# Minibinder design against a Bacillaceae DUF3920 family protein

The target was a DUF3920 family protein from Bacillaceae, possibly a single domain of it, and the binder was an 81-residue minibinder.

Target: MSLSQVLQKRIIFHQYKNWYVLDDEFYWDIKTLYNTIFKYLDSNFNIPVIFCSIRQANKIICDLGDEEDEYLRFASGIYWRELKIIFIFRFSEYIPLIETLFHEFRHVMQDFNPDFRHHFECDKKLPYLERTTEIDAFQFAKEKTNEYLASESYKKVDL

Starting design: GKGLFNGDFHVHPGPGFMKVAQFYSEHKDKSPEKFFELAAELYKQFDSLEDFAMMLEIQAIDNKDENLKEATEMIKKKFGQ

Backbone model:
């Protein structure tokens, strides 16, 4: 079953390009968020992004042929590498949301970069937060979030 | 189960999980008595003992800490049925 077929079964409150809002507690402007994220990325990746609850994500995961994961409720977001789908679970605060999106898109960048592929095998033996791919994603997300914050600070100060 | 950290999901952990991960990293070498004394203090920042225990369990699995895994599983069973 394709993601498109799975999404047809869901209420989509907002959509912009391949970004989907399935949770009515998401109150951000999705077009503005999309343009903000891609302003800081080198490429426009055609990866679906789904803003949803953990329960909705687990139903979609099951419909796509995988198992529910009880630990997902401790995540802010995930990149599902096999199917190339991003889920975002925490979006009440804008800056953490932006940081999560940068983190997940860094994993997309790693996935499409041959120079990173050998790190995935080496990293399997390390604790999660010690993995080269995760250290890289945390650093990238911090750097891009700080660039965004610096730009916003100048705008607010300048009035 | 699969855990957050098997190789197909690339995860941005939530802030509560990051507190538990940092706590584990800072205190894993202390005596069990001291570790759980400090863990009880950290738990005060969390709404659910079951969730807190599960986040510690993820650390135990990820770091191959079998003693901690057994301790957190016992807490989960007693608290979560």

All structures and binding effects here came from computation, not from measurement.

The binder's short strand, His10 to Pro13, paired with the target's strand at Ser76 to Tyr79. Just ahead of it, binder Phe9 rested against target Ile61, Ile78 and Trp80. The binder's first and third helices covered target Phe74, and the third also met Tyr71 and Arg73.

Every swap was made in the binder, and each mutant was compared with the baseline, the best design up to that point.

## The strand and its neighbours

The first mutant changed proline 13 to tyrosine, at the strand's end, where proline touched target Tyr128 and Phe138. This was predicted to be advantageous and became the baseline. Tyrosine kept Tyr128, left Phe138 and reached Phe74 and Ala75, so its broad ring may have covered more nonpolar surface.

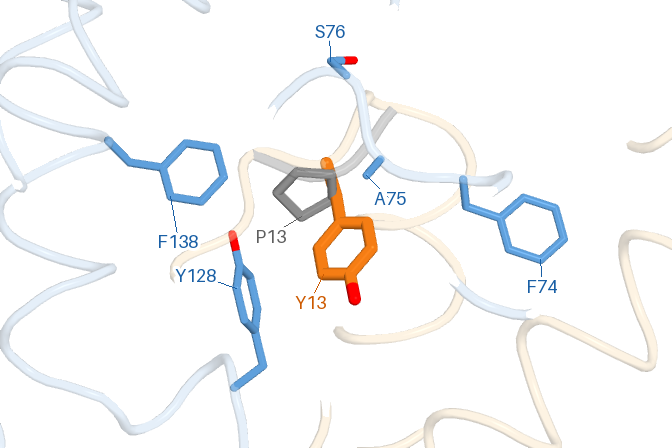
Proline 13 to tyrosine near target Phe74, Tyr128 and Phe138, with the old side chain gray, the new one orange and target residues blue. The close-ups each come from a single predicted structure, whose polar contacts are dashed; a bond that most other predictions lack is treated as absent in the text.

Next came glycine 14 to threonine, at a loop position that only grazed target Phe74 and Ser76. The swap was predicted to strengthen binding and was kept. Threonine lay against Phe74 and hydrogen-bonded to its backbone, restoring a main-chain bond lost in the previous mutant. Its branched side chain probably also steadied the loop.

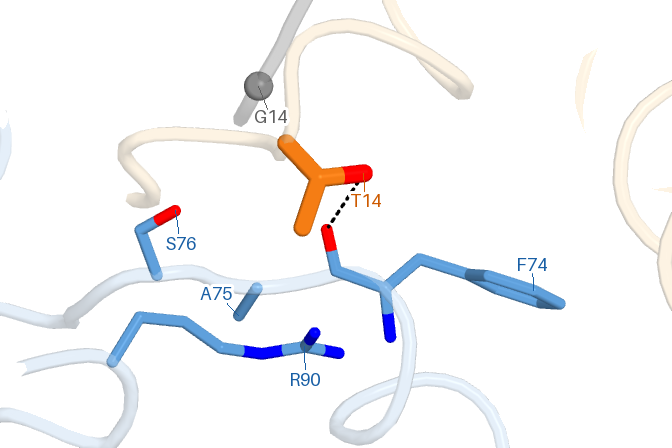
Glycine 14 to threonine, with target Phe74, Ala75, Ser76 and Arg90.

Histidine 10 to glutamate, phenylalanine 17 to leucine and alanine 21 to valine were made together. The histidine touched target Tyr79, Arg81, His107 and Phe120, while the two first-helix residues touched Phe74 and Leu129, respectively. The combination was predicted to be advantageous, and all three entered the baseline. Each retained those partners, and glutamate added salt bridges to target Arg81 and Lys124, despite lying near Glu134. Charge pairing plausibly helped, but no swap was tested alone.

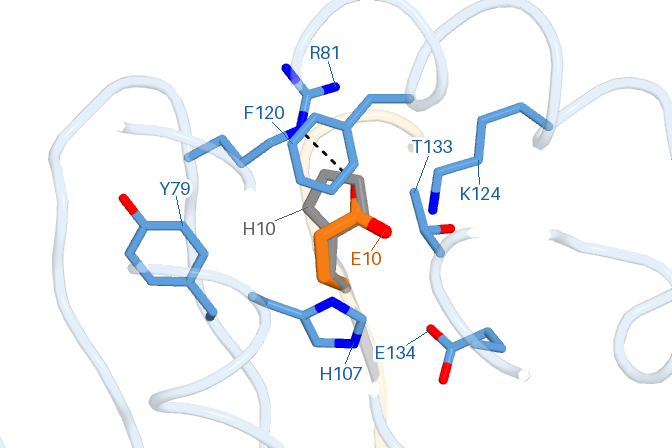
Histidine 10 to glutamate, with target Tyr79, Arg81, Lys124 and Glu134.

Tyrosine 13 to leucine replaced a residue that now leaned on target Tyr128 and made a backbone hydrogen bond to it. It was predicted to be tolerated, and the baseline stood. Leucine still touched Tyr128, with a backbone bond to Ser76 instead, suggesting that an aromatic ring was dispensable.

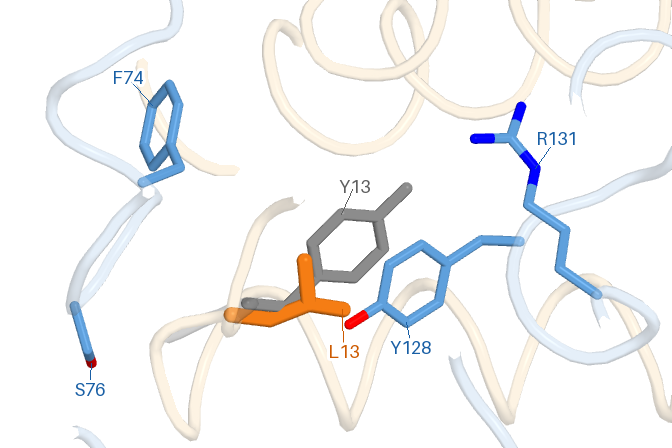
Tyrosine 13 to leucine, with target Phe74, Ser76 and Tyr128.

Another mutant combined aspartate 8 to asparagine, histidine 12 to threonine and leucine 17 to methionine. The aspartate contacted target Trp80, Arg81 and Glu82, and the leucine Phe74. The histidine paired with Ser76 and Gly77 and touched Thr100, His103 and Phe138. Predicted binding was essentially unchanged, and none was adopted. Asparagine kept only a backbone bond to Arg81, threonine gave up Phe138 but bonded its side chain to Glu104, and methionine stayed on Phe74. The preserved strand pairing may have cushioned the losses.

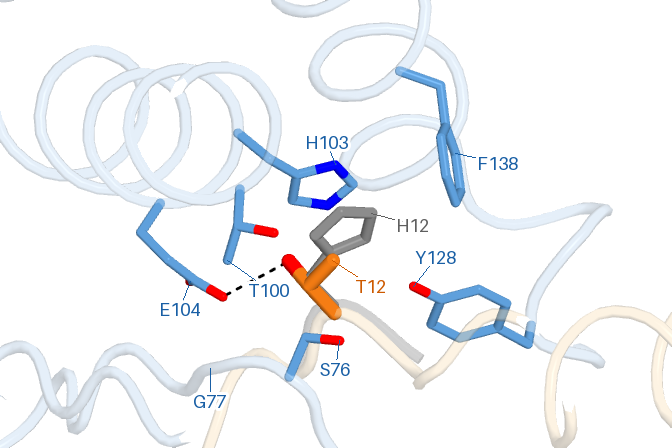
Histidine 12 to threonine, with target Thr100, His103, Glu104 and Phe138.

Tyrosine 13 to proline put the original residue back against target Tyr128. This was predicted to strengthen binding, giving a new baseline. Proline kept the Tyr128 contact without the hydrogen bond, while binder Leu4 replaced Phe5 against target Tyr71 and Phe74. Leucine had caused that shift too, so contacts do not explain the gain. The preference here may have changed once Thr14 and the other swaps were present.

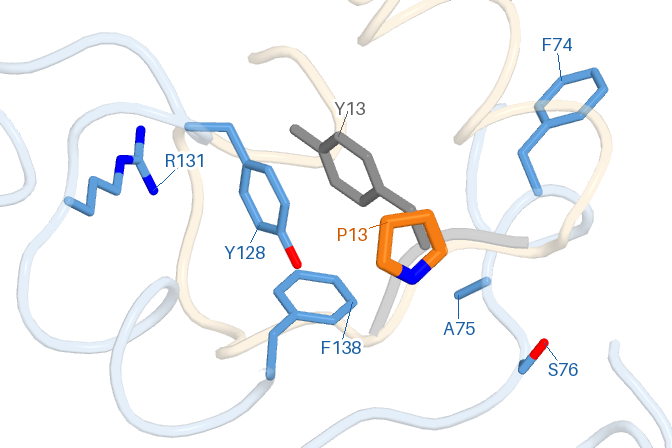
Tyrosine 13 to proline, with target Phe74, Tyr128 and Phe138.

## The opening loop and the first helix

Binder Phe9 sat among target Ile61, Leu72, Ile78 and Trp80. Changing phenylalanine 9 to tryptophan was predicted to be tolerated but was not carried forward. Tryptophan held all those contacts and added a hydrogen bond to Asp69, so the site apparently had room for a larger ring without rewarding it.

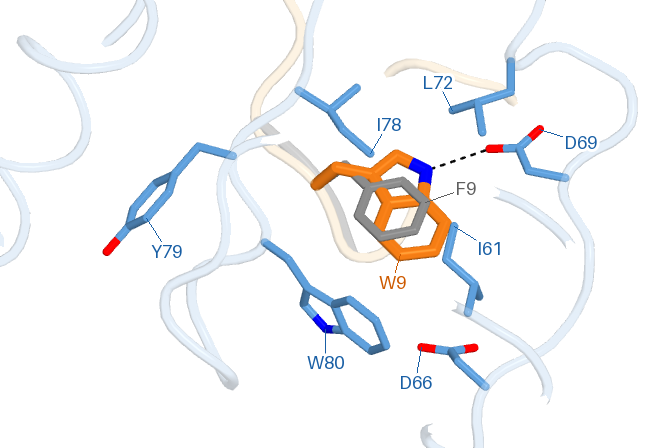
Phenylalanine 9 to tryptophan, with target Ile61, Asp69, Leu72, Ile78 and Trp80.

At the start of the first helix, proline 15 to glutamine altered a residue that just brushed target Ser76 and Arg90. The predicted effect was neutral, leaving the baseline in place. Glutamine found no lasting partner, consistent with a peripheral position.

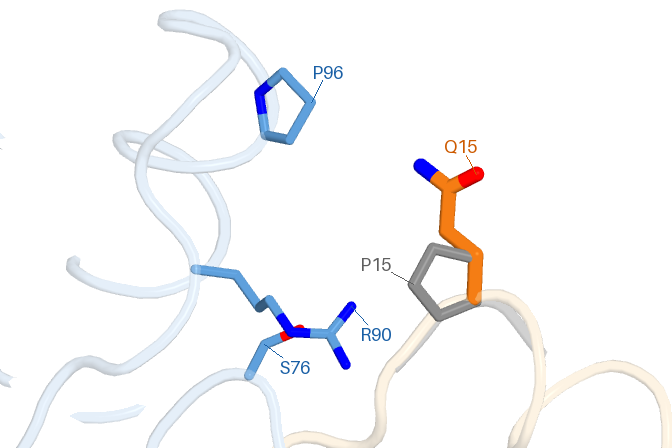
Proline 15 to glutamine, with target Ser76, Arg90 and Pro96.

Phenylalanine 9 to alanine took the ring away from target Ile61, Leu72, Ile78 and Trp80. This was predicted to weaken binding and was dropped. Alanine reached only Ile78 and Trp80, and some third-helix contacts also disappeared. A methyl group was probably too small for a site that accommodated either aromatic residue.

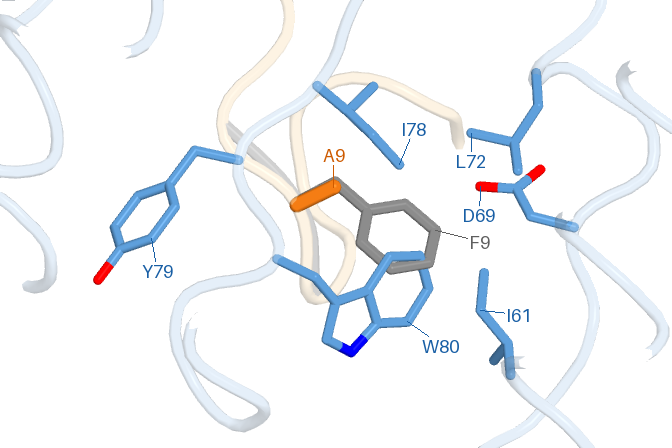
Phenylalanine 9 to alanine, with target Ile61, Leu72, Ile78 and Trp80.

Lysine 2 to proline changed a loop residue in only faint contact with target Tyr71. It was predicted to be tolerated, with no change of baseline. Proline made no persistent contact, so this position likely contributed little.

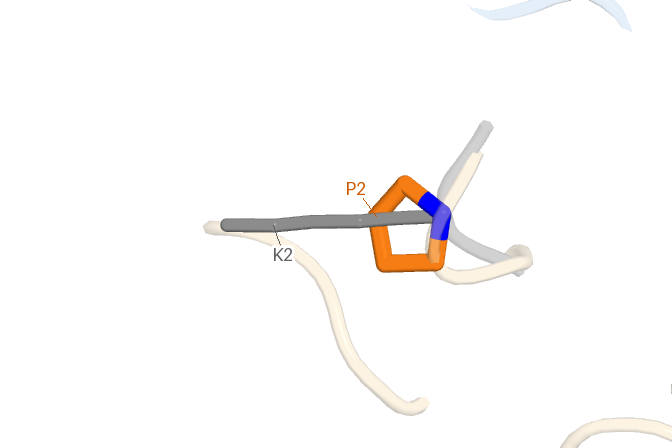
Lysine 2 to proline, with no target residue close enough to draw.

In the first helix, glutamine 22 to serine shortened a side chain with no regular target partner. Predicted binding stayed about level, and glutamine was retained. Serine had no partner either, which likely explains the indifference.

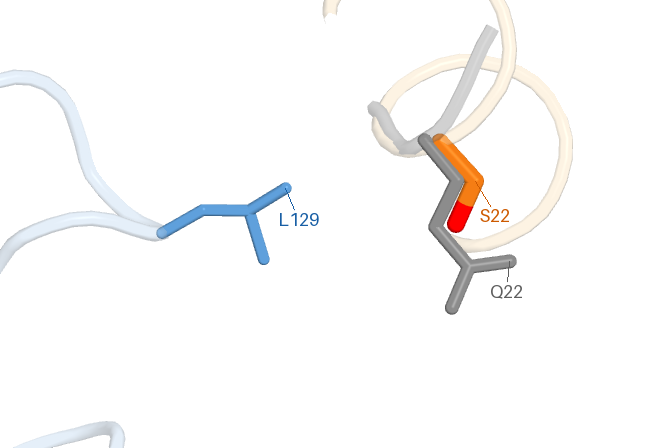
Glutamine 22 to serine, with target Leu129.

## The strand, loops and flanking helices

One mutant joined phenylalanine 9 to valine, valine 11 to isoleucine and glutamate 57 to leucine. The phenylalanine occupied its nonpolar site, the strand valine touched target Ala75, and the third-helix glutamate hydrogen-bonded to Tyr71. The set was predicted to be severely damaging and was discarded. Binder Val9 lost target Ile61 and Leu72, Ile11 traded Ala75 for Ile78 and Tyr128, and Leu57 lost the hydrogen bond and scarcely met Tyr71. The loss at position 9 echoed the alanine mutant, but the blame could not be apportioned.

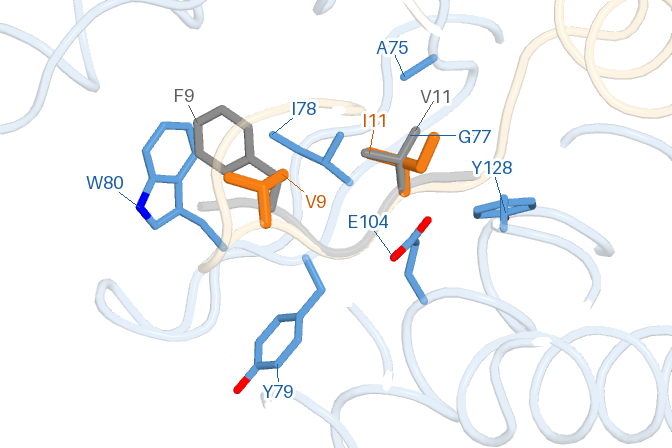
Valine 11 to isoleucine and phenylalanine 9 to valine, with target Ala75, Ile78, Trp80 and Tyr128.

Aspartate 8 to leucine removed a loop charge that by now lay near the like-charged target Asp66. The swap was predicted to be tolerated and was not kept. Leucine touched Asp66 and Trp80, but binder Glu10 lost its salt bridge to target Arg81, perhaps offsetting any relief from repulsion.

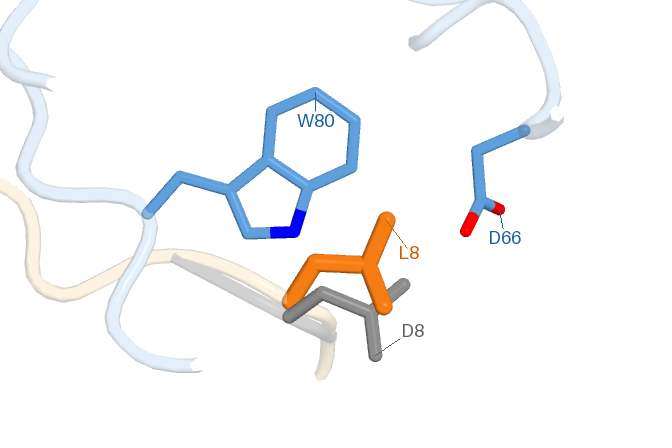
Aspartate 8 to leucine, with target Asp66 and Trp80.

Leucine 4 to phenylalanine, phenylalanine 5 to leucine and valine 21 to isoleucine came as a set. The old residues touched, in turn, target Tyr71, Leu72 and Phe74; Tyr128; and Leu129. No clear change in binding was predicted, so the baseline held. Binder Phe4 exchanged Phe74 for Asp69, Leu5 stayed on Tyr128, and Ile21 added Tyr128. These nonpolar replacements seemed to cover much the same surface.

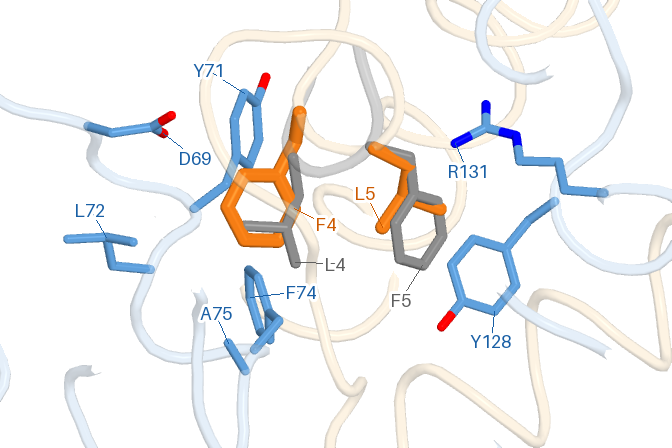
Leucine 4 to phenylalanine and phenylalanine 5 to leucine, with target Tyr71, Leu72, Phe74 and Tyr128.

Histidine 12 to threonine was then tried alone, where histidine hydrogen-bonded to target Thr100 and touched His103 and Phe138. It was predicted to be tolerated, and histidine stayed. Threonine preserved the pairing with Ser76 and Gly77, and its hydrogen bond to Glu104 may have compensated for losing Phe138 and the bond to Thr100.

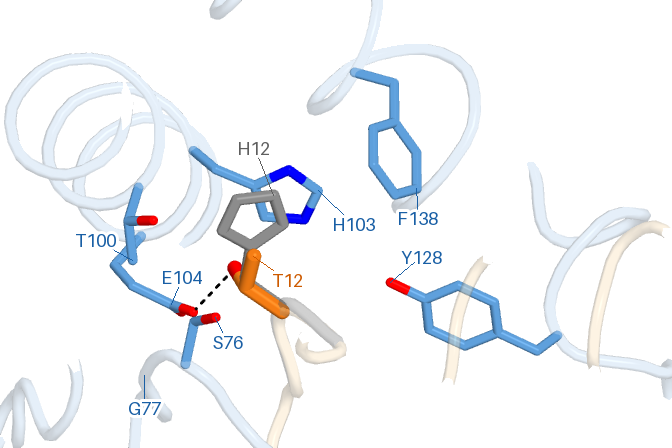
Histidine 12 to threonine, with target Ser76, Gly77, Thr100 and Glu104.

Lysine 28 to histidine changed a loop residue lacking any sustained target contact. It made no appreciable difference to predicted binding and was not adopted. Histidine likewise stayed out of the interface.

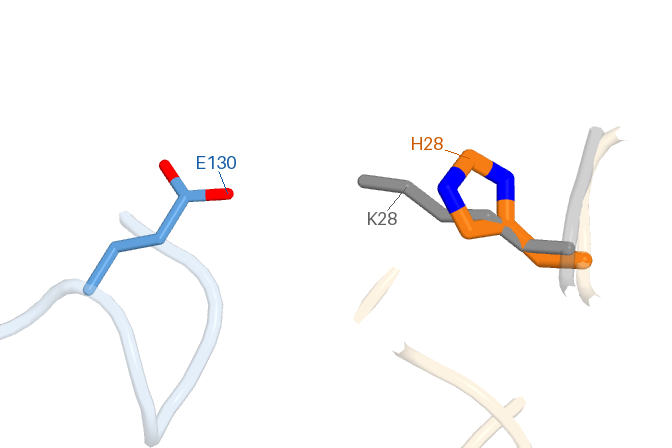
Lysine 28 to histidine, with target Glu130.

## The resulting interface

The best design was the baseline set by restoring Pro13. It carried Glu10, Thr14, Leu17 and Val21, and was predicted to bind far more strongly than the start, through a confidently modelled interface.

Final design: GKGLFNGDFEVHPTPGLMKVVQFYSEHKDKSPEKFFELAAELYKQFDSLEDFAMMLEIQAIDNKDENLKEATEMIKKKFGQ

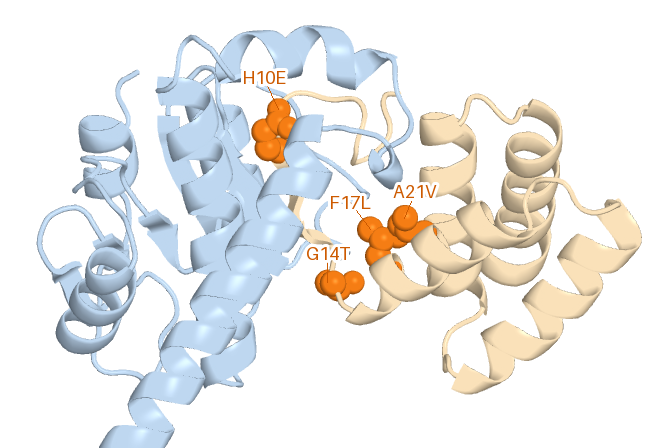
The final complex, with the target pale blue, the binder pale orange and side chains that differ from the start as orange spheres.

The predictions favored a binder strand paired with target Ser76 to Tyr79, preceded by a large aromatic at position 9 to fill the site among Ile61, Leu72, Ile78 and Trp80. Threonine beat glycine at binder position 14, against target Phe74. Glutamate at 10, facing target Arg81, and nonpolar residues at 17 and 21 were favored as a group. Position 12 accepted histidine or threonine, while position 13, against target Tyr128, preferred proline once its surroundings had changed.

The third helix's contacts with target Tyr71, Arg73 and Phe74 persisted but were little tested. Swaps at binder positions 2, 8, 15, 22 and 28 offered no gain. The predictions argued against shrinking Phe9, especially in the combination that also replaced Val11 and removed Glu57's hydrogen bond to target Tyr71.